# Fitting an antibody around a phosphoesterase tyrosine

A tyrosine stands out on this site, a surface of a phosphoesterase from Candidatus Egerieicola. It sits in a target loop, surrounded by side chains of the starting antibody Fv. All structures and outcomes here are a structural model's predictions, plausible but untested by experiment.

Target sequence: MTEIVVFSDTHGRYDLVKKLVERHEKTAKLFLFCGDGYPQIQTLLTYHPNLPIRCVRGNCDPFECTWPVEDLVEVDGVKIFFTHGHAYQVGYGLEELEQTARDLGASIACYGHTHVRLEEYRQGLYLFNPGSVGRSRMGKNSYGVLELSDAGIFTRICDL

Starting antibody: VH: EVQLQQSGPELVKPGASVKISCKASGYTFSKLLINWVKQSPEKSLEWIGEMFPKKLKITYNQNFKAKATLTVDQSSSTAYMQLKSLTSEDSAVYYCARAPPNMNEITEDSEVVWGTGTTVTVSS VL: DIQMTQSPASLSASVGATVTITCRTSENIEINLAWYQQRQGKSPQLLVYAASRLADGVPSRFSGSGSGTQYSLKINSLQSEDVARYYCQHYDLLSSTFGGGTQLEIK

Here is the predicted structure of the unmutated complex.
């Protein structure tokens, strides 16, 4: 069983980034950051320089941020597409995000931007928003976990 | 040249409805948001809501959800706002405004443009 | 709801002066703030977006700054055409809120 942590939209709350990383750093194979938190990730990497993390840029990240707008990773044969979502206008519907993920052969599409957690499955594709680490618009601040095994893909949202 | 031409001034009675038009030209109408804004006689600005014509997605300010209805006609590149159950508190200048979905990344083709404004006067 | 406190409500300054208008927010809004200018009888026009980015065609004597909960619009070398009403705006996916406005006059 392989654990992947997905988090997004930290909005100044390094204390909560530290909390989630410490919960999972010894068990997670990979961290995926879906944007809007470049300063907090810079601080994180000062204290955890070898953390296995991949990052994409969000719409609030400064222009000095060199992260790509989107990324595709493969873990245990599972393709995971992730992006902040602003380039796919996810505040107005998931159709463009979904189509791009399918075109890339992804089984999971992760996004942020809306600050609203989401777990959906559509015709072989998991759509996943971990919510906002720093400023949730629905319920508590949160992050997500993906678990990959022979039994399949399991997703869950964890409160902070 | 990008233009948002609004319908002319309206003088209406209390309890009536009015429908304001905002005709867009000079860009691809479906690609950008149309926002609606109220400017009171005291010059305060209130956001009423936005319409994304590409997605037919509408977001309202909660304070206007019972007052305003936003629609579009894609074929004429025109956005509409209907205001109902008018009172003297609804007397204002109403603007439409074009804006990109991501206000933090404005390009030449996505600049913010305000409409010409429509004065609504609700008689006593 | 994000509350926006804009100050001062009015101000008067001489041509050539430097003026500052401030906007304070009830929550951290990071860079999601714009400034507008509205000249008498005209529609508003965007001056600044993303807290500090000048809109196309805006003179460099205008500048925006701030982050978190406090933001400023600065006008250097004030000119007579700068007589207008100025508004800050918070924007996000689900809402937008304007400050109360600042009337700028030349004395």
């Amino acid at each position: 069983m392989t654990e992947i942590v997905v988090f997004s939209d930290t909005h100044g709350r390094y204390d909560l980034v530290k909390k989630l990383v410490e919960r999972h750093e010894k068990t997670a194979k990979l961290f995926l950051f879906c944007g809007d938190g470049y300063p907090q990730i810079q601080t994180l990497l000062t204290y955890h320089p070898n953390l296995p993390i991949r990052c994409v840029r969000g719409n609030c990240d400064p222009f000095e941020c060199t992260w790509p707008v989107e990324d595709l990773v493969e873990v245990d044969g599972v393709k995971i597409f992730f992006t902040h979502g602003h380039a796919y206008q996810v505040g107005y519907g998931l159709e463009e995000l979904e189509q791009t993920a399918r075109d890339l052969g992804a089984s999971i599409a992760c996004y942020g931007h809306t600050h609203v957690r989401l777990e959906e499955y559509r015709q072989g594709l998991y759509l996943f928003n971990p919510g906002s680490v720093g400023r949730s618009r629905m319920g508590k601040n949160s992050y997500g976990v993906l678990e990959l095994s022979d039994a399949g893909i399991f997703t869950r949202i964890c409160d902070l | 040249e990008v233009q948002l031409q609004q319908s002319g001034p309206e003088l209406v009675k209390p309890g009536a409805s009015v429908k304001i038009s905002c005709k867009a030209s000079g860009y691809t109408f479906s690609k950008l948001l149309i926002n609606w804004v109220k400017q009171s006689p005291e010059k305060s600005l209130e956001w009423i809501g936005e319409m994304f014509p590409k997605k037919l997605k509408i977001t309202y300010n909660q304070n206007f959800k019972a007052k305003a209805t936003l629609t579009v006609d894609q074929s004429s590149s025109t956005a509409y706002m209907q205001l109902k159950s008018l009172t003297s508190e609804d007397s204002a200048v109403y603007y439409c405004a074009r804006a990109p979905p991501n206000m933090n990344e404005i390009t030449e083709d996505s600049e913010v443009v305000w409409g010409t404004g429509t004065t609504v006067t609700v008689s006593s | 709801d994000i509350q926006m406190t804009q100050s001062p409500a009015s101000l008067s300054a001489s041509v050539g002066a430097t003026v500052t208008i401030t906007c304070r927010t009830s929550e951290n809004i990071e860079i999601n703030l714009a400034w507008y200018q509205q000249r008498q009888g005209k529609s508003p026009q965007l001056l600044v977006y993303a807290a500090s980015r000048l809109a196309d065609g805006v003179p460099s004597r205008f500048s925006g700054s701030g982050s978190g909960t406090q933001y400023s619009l600065k006008i250097n070398s004030l000119q007579s055409e700068d007589v207008a009403r100025y508004y800050c705006q918070h924007y996000d996916l689900l809402s937008s809120t304007f400050g109360g406005g600042t009337q700028l006059e030349i004395k």

Residues are numbered sequentially along each chain. The tyrosine is the target's Y92. Each step edits the current lead, initially the starting antibody, and is compared with it.

## The light-chain loops and their partners

Q: Light-chain L94, in CDR-L3, packs against the target's R137. What does L94S do?

A: Predicted binding is about the same, and the edit is not kept. Serine hardly reaches R137, which suggests that leucine's contact there contributes little.

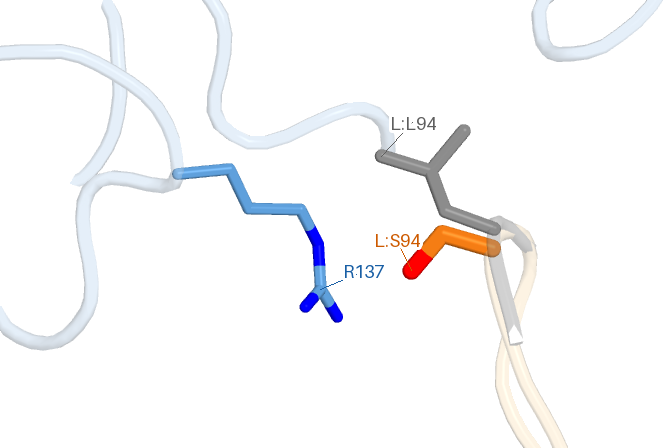
Light-chain L94S beside target R137, with the old side chain gray, the new one orange and target residues blue. Here and below, any dashes link polar atoms that lie close in one sampled model; the text goes by what most predictions agree on, which may be fewer bonds.

Q: Heavy-chain F52, in CDR-H2, lies against target Q89 and Y92. Light-chain E30, in CDR-L1, hydrogen-bonds to and rests on target H11. How does heavy-chain F52L + light-chain E30N fare?

A: The modelled interface deteriorates sharply, and both edits are dropped. Leucine keeps Y92 but loses Q89. Asparagine holds on to H11 and adds target C60, while light-chain D92 gains a salt bridge to target R135. Losing the aromatic ring, the negative charge or both could be responsible.

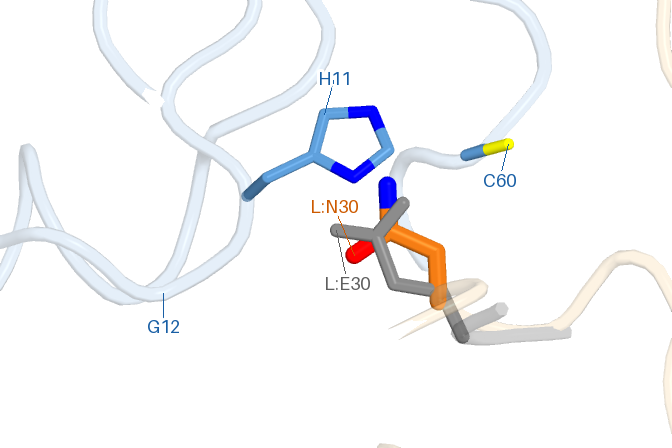
Light-chain E30N with target H11, G12 and C60.

Q: Light-chain L93, in CDR-L3, nestles among target G91, Y92, H113 and T114. What follows from L93W?

A: The design is inferior by the score and is set aside. Tryptophan keeps G91, H113 and T114 and hydrogen-bonds to the H113 backbone, and heavy-chain P101 now meets target Q89. Contact with Y92 disappears, however, so the large ring may fit this niche less well than leucine.

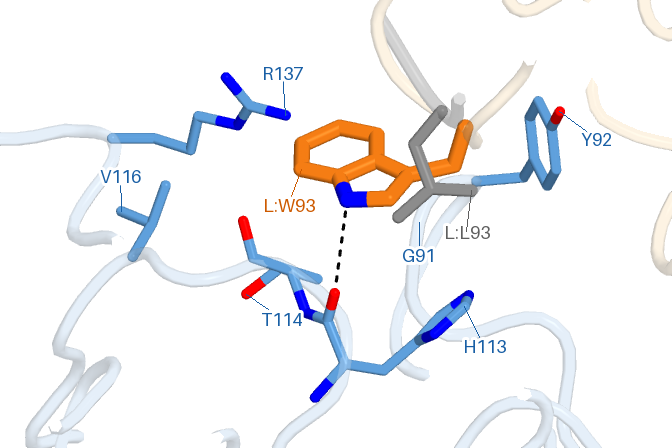
Light-chain L93W among target G91, Y92, H113, T114, V116 and R137.

Q: Light-chain L94 still rests on target R137. What happens with L94F?

A: Predicted binding is stronger, and this becomes the current lead. Phenylalanine leaves R137 for target G91 and Y92, and the backbone of light-chain L93 gains a hydrogen bond to R137. The ring probably finds a more useful packing surface, one that neither leucine nor serine covers.

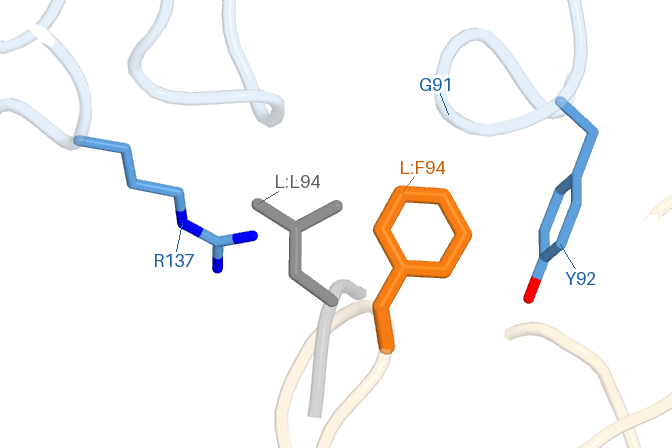
Light-chain L94F with target G91, Y92 and R137.

Q: Light-chain D92, in CDR-L3, forms a salt bridge with target R137. How does D92Y compare?

A: It is far inferior by the score and is discarded. The new tyrosine packs and hydrogen-bonds with target H11 and R135, but the salt bridge is gone. Light-chain L93 trades target T114 for H115, light-chain A50 leaves target F63, and heavy-chain K57 loses its hydrogen bond to the target's G91 backbone. Removing the charge and adding bulk seem to unsettle contacts across the site.

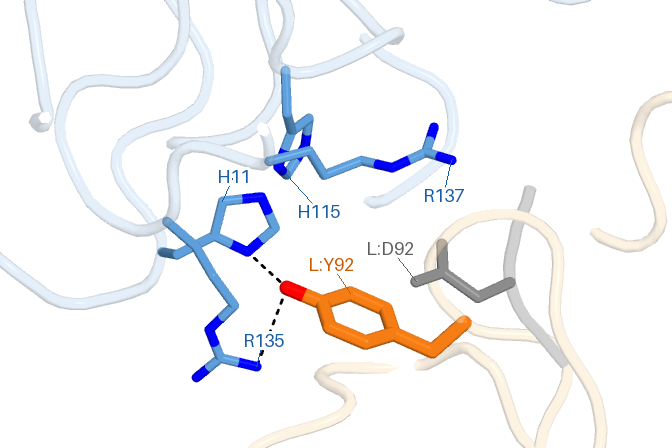
Light-chain D92Y with target H11, H115, R135 and R137.

## Around target Y92 and the C60–F63 patch

Q: Heavy-chain P101, in CDR-H3, only grazes target Q89 and Y92. Light-chain N28, in CDR-L1, hydrogen-bonds through its backbone to target R135. What comes of heavy-chain P101V + light-chain N28Q?

A: The modelled interface improves, and both edits enter the current lead. Valine packs against Q89 and Y92, while glutamine preserves the backbone bond. The added nonpolar contact is a plausible explanation, though neither edit is tested alone.

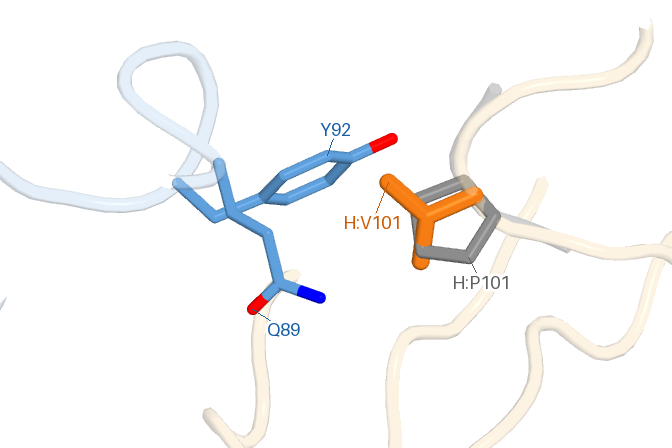
Heavy-chain P101V with target Q89 and Y92.

Q: Light-chain N32, in CDR-L1, brushes target N59 and C60, while light-chain L93 contacts target G91, Y92, H113 and T114. What is the effect of light-chain N32M + L93I?

A: Predicted binding is weaker, so the current lead stands. Methionine settles against C60. Isoleucine has a backbone hydrogen bond to target R137 but packs only on H113. The lost packing may outweigh the gain at C60, although this pair cannot separate the edits.

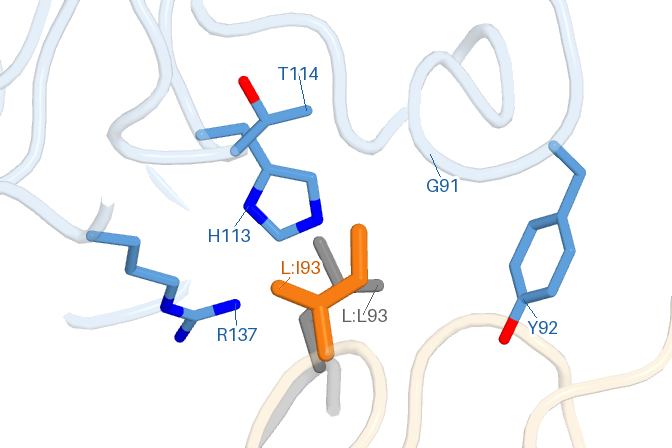
Light-chain L93I with target G91, Y92, H113, T114 and R137.

Q: Heavy-chain K55, in CDR-H2, makes salt bridges to the target's helical residues E95 and E96. What does K55R change?

A: The design is about level by the score, and lysine stays. Arginine keeps the bridge to E96 and packs against E95 and target Y92. Either positive side chain appears to suit this acidic patch.

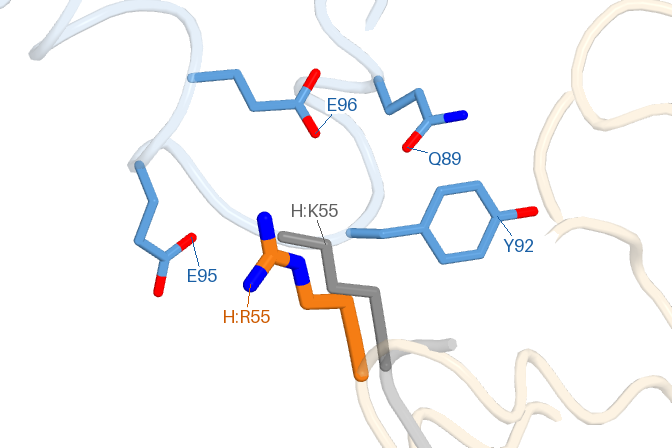
Heavy-chain K55R with target Q89, Y92, E95 and E96.

Q: Light-chain S52, in CDR-L2, makes only glancing contact with target F63. How does S52T do?

A: The modelled interface is essentially unchanged, and the edit is not adopted. Threonine also just skims F63, so its extra methyl group probably has little to press against.

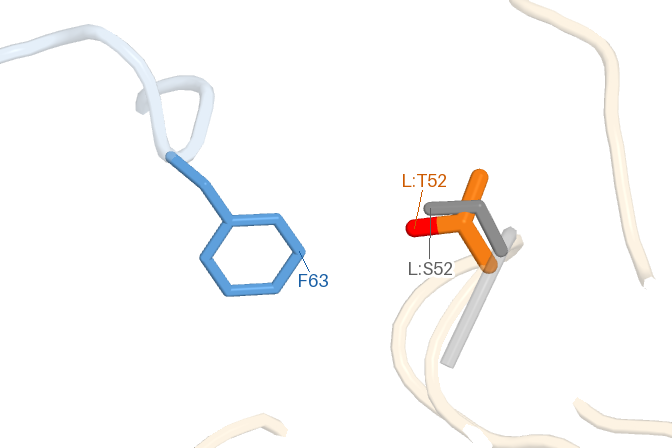
Light-chain S52T near target F63.

Q: Heavy-chain V101 rests on target Q89 and Y92, and light-chain I31, in CDR-L1, on target C60 and F63. What results from heavy-chain V101K + light-chain I31Y?

A: Predicted binding is much weaker, and neither edit is kept. Lysine maintains valine's packing and adds a hydrogen bond to Q89, but the new tyrosine abandons C60 and F63 for target P62. Heavy-chain F52 loses Q89, and heavy-chain K54 and K55 lose their bridges to target E96. Either larger side chain might be shifting the antibody.

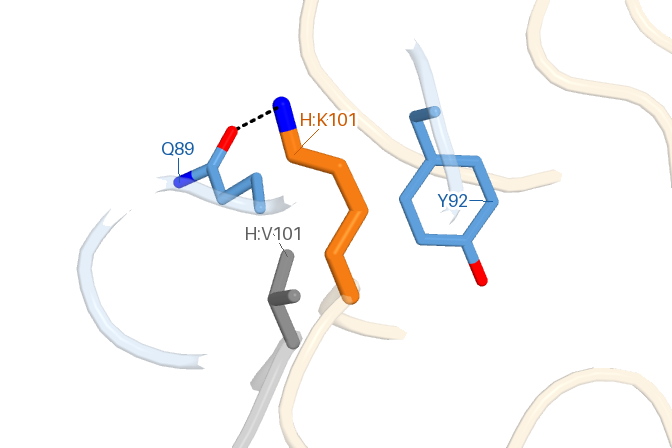
Heavy-chain V101K with target Q89 and Y92.

## CDR-H3 and the neighbouring loops

Q: Heavy-chain N104, in CDR-H3, hydrogen-bonds to the backbone of target N59. What does N104D do?

A: The modelled interface deteriorates, and asparagine is retained. Aspartate touches N59 without making the hydrogen bond. The likely reason is that an amide can donate a hydrogen to a backbone carbonyl, whereas a carboxylate of similar shape cannot.

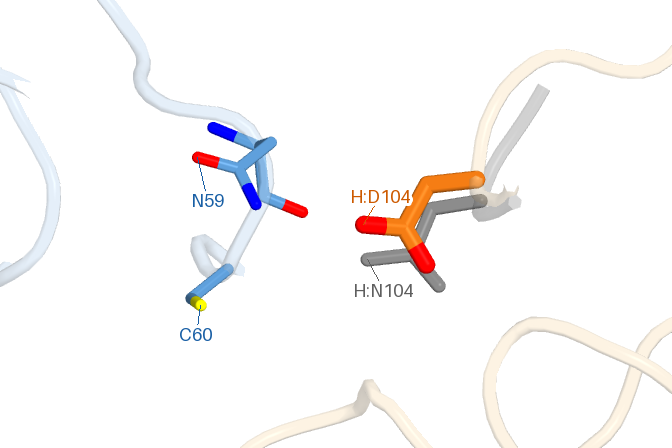
Heavy-chain N104D with target N59 and C60.

Q: Heavy-chain V101 packs against target Q89 and Y92, and light-chain L93 against target G91, Y92, H113 and T114. Where does heavy-chain V101P + light-chain L93D lead?

A: By the score it is greatly inferior, and the pair is dropped. Proline scarcely reaches Q89 and Y92. Aspartate packs only on H113, to which it also hydrogen-bonds, and light-chain D92 loses its bridge to target R137. Heavy-chain K55 picks up Y92 and light-chain F94 picks up T114. Both edits reduce packing at the target's tyrosine, so both may contribute.

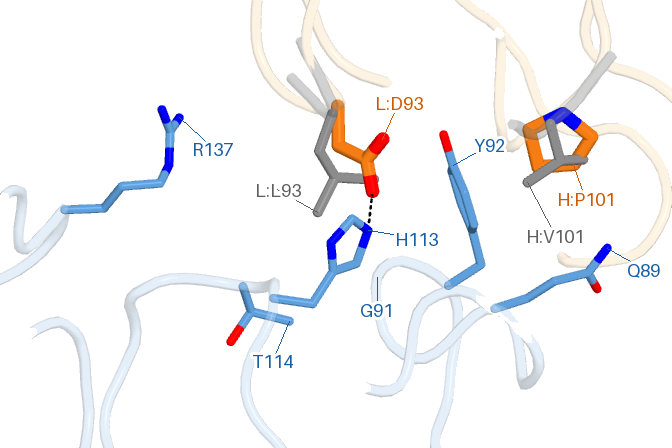
Light-chain L93D + heavy-chain V101P with target Q89, G91, Y92, H113, T114 and R137.

Q: Heavy-chain E50, in CDR-H2, both packs against and hydrogen-bonds to target Y92. How does E50M fare?

A: Predicted binding is weaker, and glutamate stays. Methionine keeps the packing but not the hydrogen bond. Heavy-chain L33 also loses Y92, while heavy-chain K55 gains it and light-chain F94 gains target T114. The tyrosine's hydroxyl probably needs a polar partner, even with nonpolar groups around its ring.

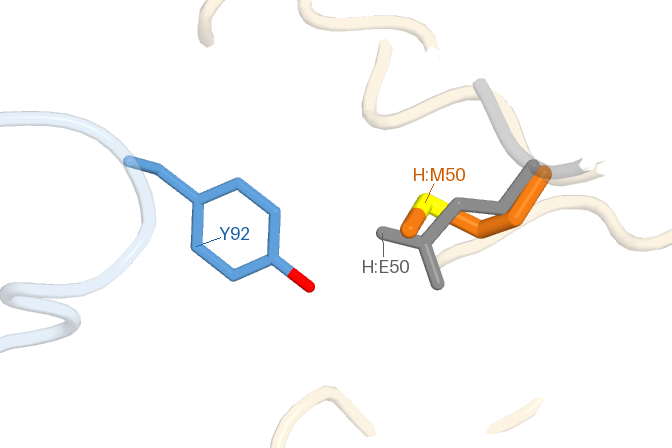
Heavy-chain E50M with target Y92.

Q: Light-chain R53, in CDR-L2, lies against target F63. What follows from R53H?

A: Predicted binding hardly moves, and the current lead is unchanged. Histidine also lies against F63, suggesting that this contact does not depend on arginine's length or full charge.

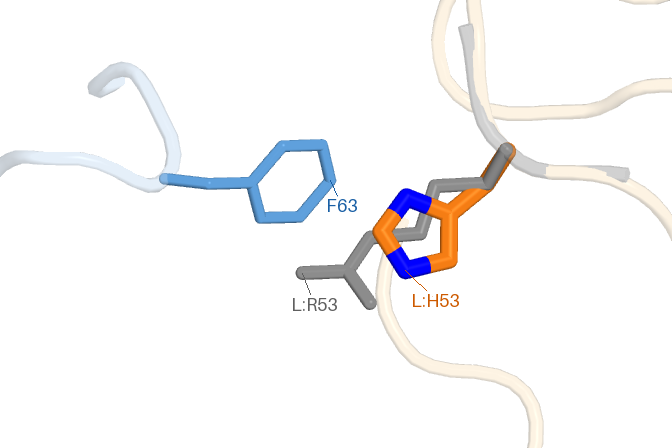
Light-chain R53H with target F63.

Q: Heavy-chain N102, in CDR-H3, is only just within reach of target N59 and H86. How does N102E compare?

A: It is superior by the score and becomes the current lead. Glutamate packs against N59 and hydrogen-bonds to it. New hydrogen bonds also join heavy-chain K54 to target Q89 and heavy-chain E105 to target H86. The longer side chain probably closes a gap and helps seat the loop.

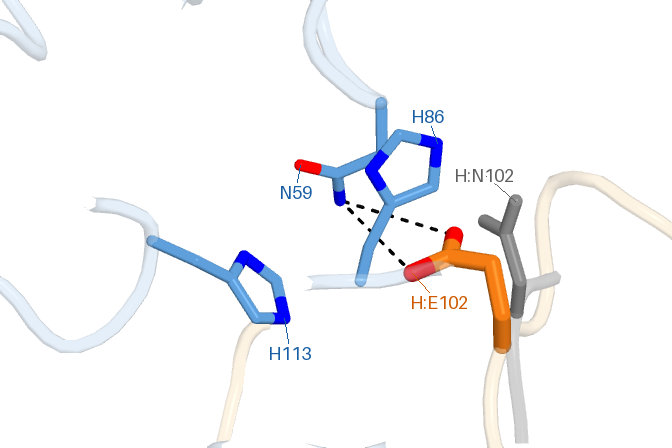
Heavy-chain N102E with target N59, H86 and H113.

## The light-chain side of the site

Q: Light-chain A50, in CDR-L2, lightly touches target F63. What is the effect of A50V?

A: Predicted binding is weaker, so alanine remains. Valine packs against F63 and heavy-chain E102 gains target H86, but light-chain I31 loses F63. Valine may simply displace a more useful contact.

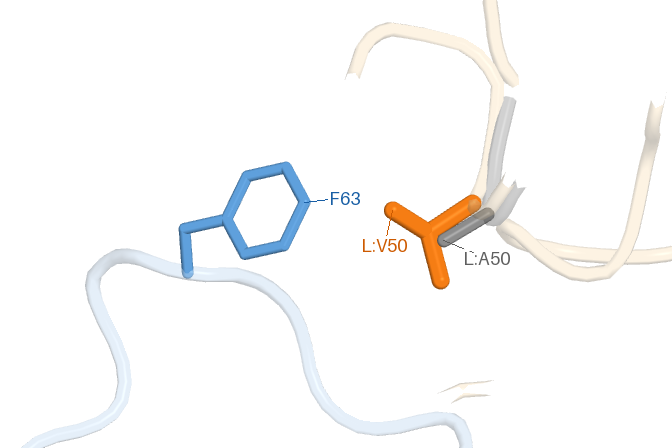
Light-chain A50V with target F63.

Q: Light-chain L93 now packs against target G91, Y92 and T114, with its backbone hydrogen-bonded to target R137. What does L93I do by itself?

A: The modelled interface deteriorates, and leucine is kept. Isoleucine contacts only target H113. Light-chain F94 moves from G91 and Y92 to R137, and heavy-chain K54 loses its bond to target Q89. Isoleucine branches closer to the backbone, so shape is the likely problem. Like tryptophan and aspartate here, it fails to keep leucine's contact with Y92.

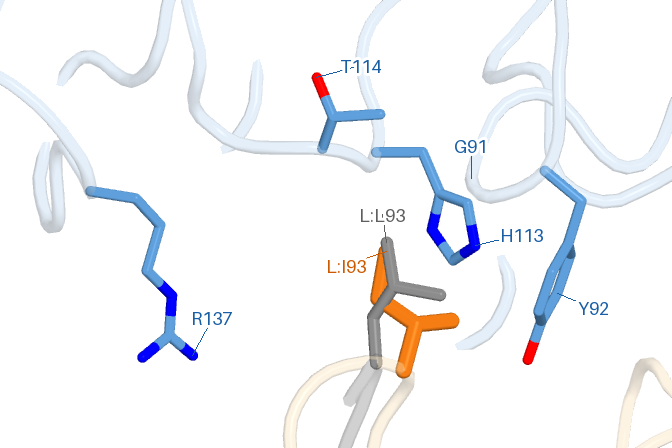
Light-chain L93I among target G91, Y92, H113, T114 and R137.

## What the target wants from a binder

The best design carries heavy-chain P101V + N102E and light-chain N28Q + L94F. It is far superior to the start by the score, and its interface is predicted with confidence.

Final antibody: VH: EVQLQQSGPELVKPGASVKISCKASGYTFSKLLINWVKQSPEKSLEWIGEMFPKKLKITYNQNFKAKATLTVDQSSSTAYMQLKSLTSEDSAVYYCARAPVEMNEITEDSEVVWGTGTTVTVSS VL: DIQMTQSPASLSASVGATVTITCRTSEQIEINLAWYQQRQGKSPQLLVYAASRLADGVPSRFSGSGSGTQYSLKINSLQSEDVARYYCQHYDLFSSTFGGGTQLEIK

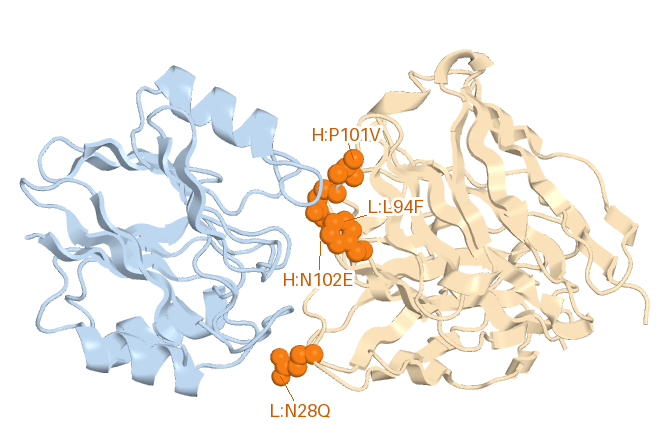
The whole final complex, with the target pale blue, the antibody pale orange and side chains that differ from the start as orange spheres.

The predictions favor close packing around target Q89, G91 and Y92, with a hydrogen-bond partner for the tyrosine. Light-chain L93 and F94 and heavy-chain E50 have the clearest support. Heavy-chain F52 and V101 add packing, though they are only ever changed alongside other edits.

Around that centre, the predictions favor matched polar groups: an acid at light-chain 92 for target R137, and lysine or arginine at heavy-chain 55 for target E95 and E96. Target N59 is best served by glutamate at heavy-chain 102 and an amide at heavy-chain 104. Light-chain 52 and 53, near target F63, tolerate the edits tried without gain.

The predictions argue against replacing the leucine at light-chain 93, even with its isomer, and against enlarging light-chain A50. They also disfavor giving up the salt bridge to target R137 or the hydrogen bonds to target Y92 and the N59 backbone. A new contact is a poor guide until what it displaces is taken into account.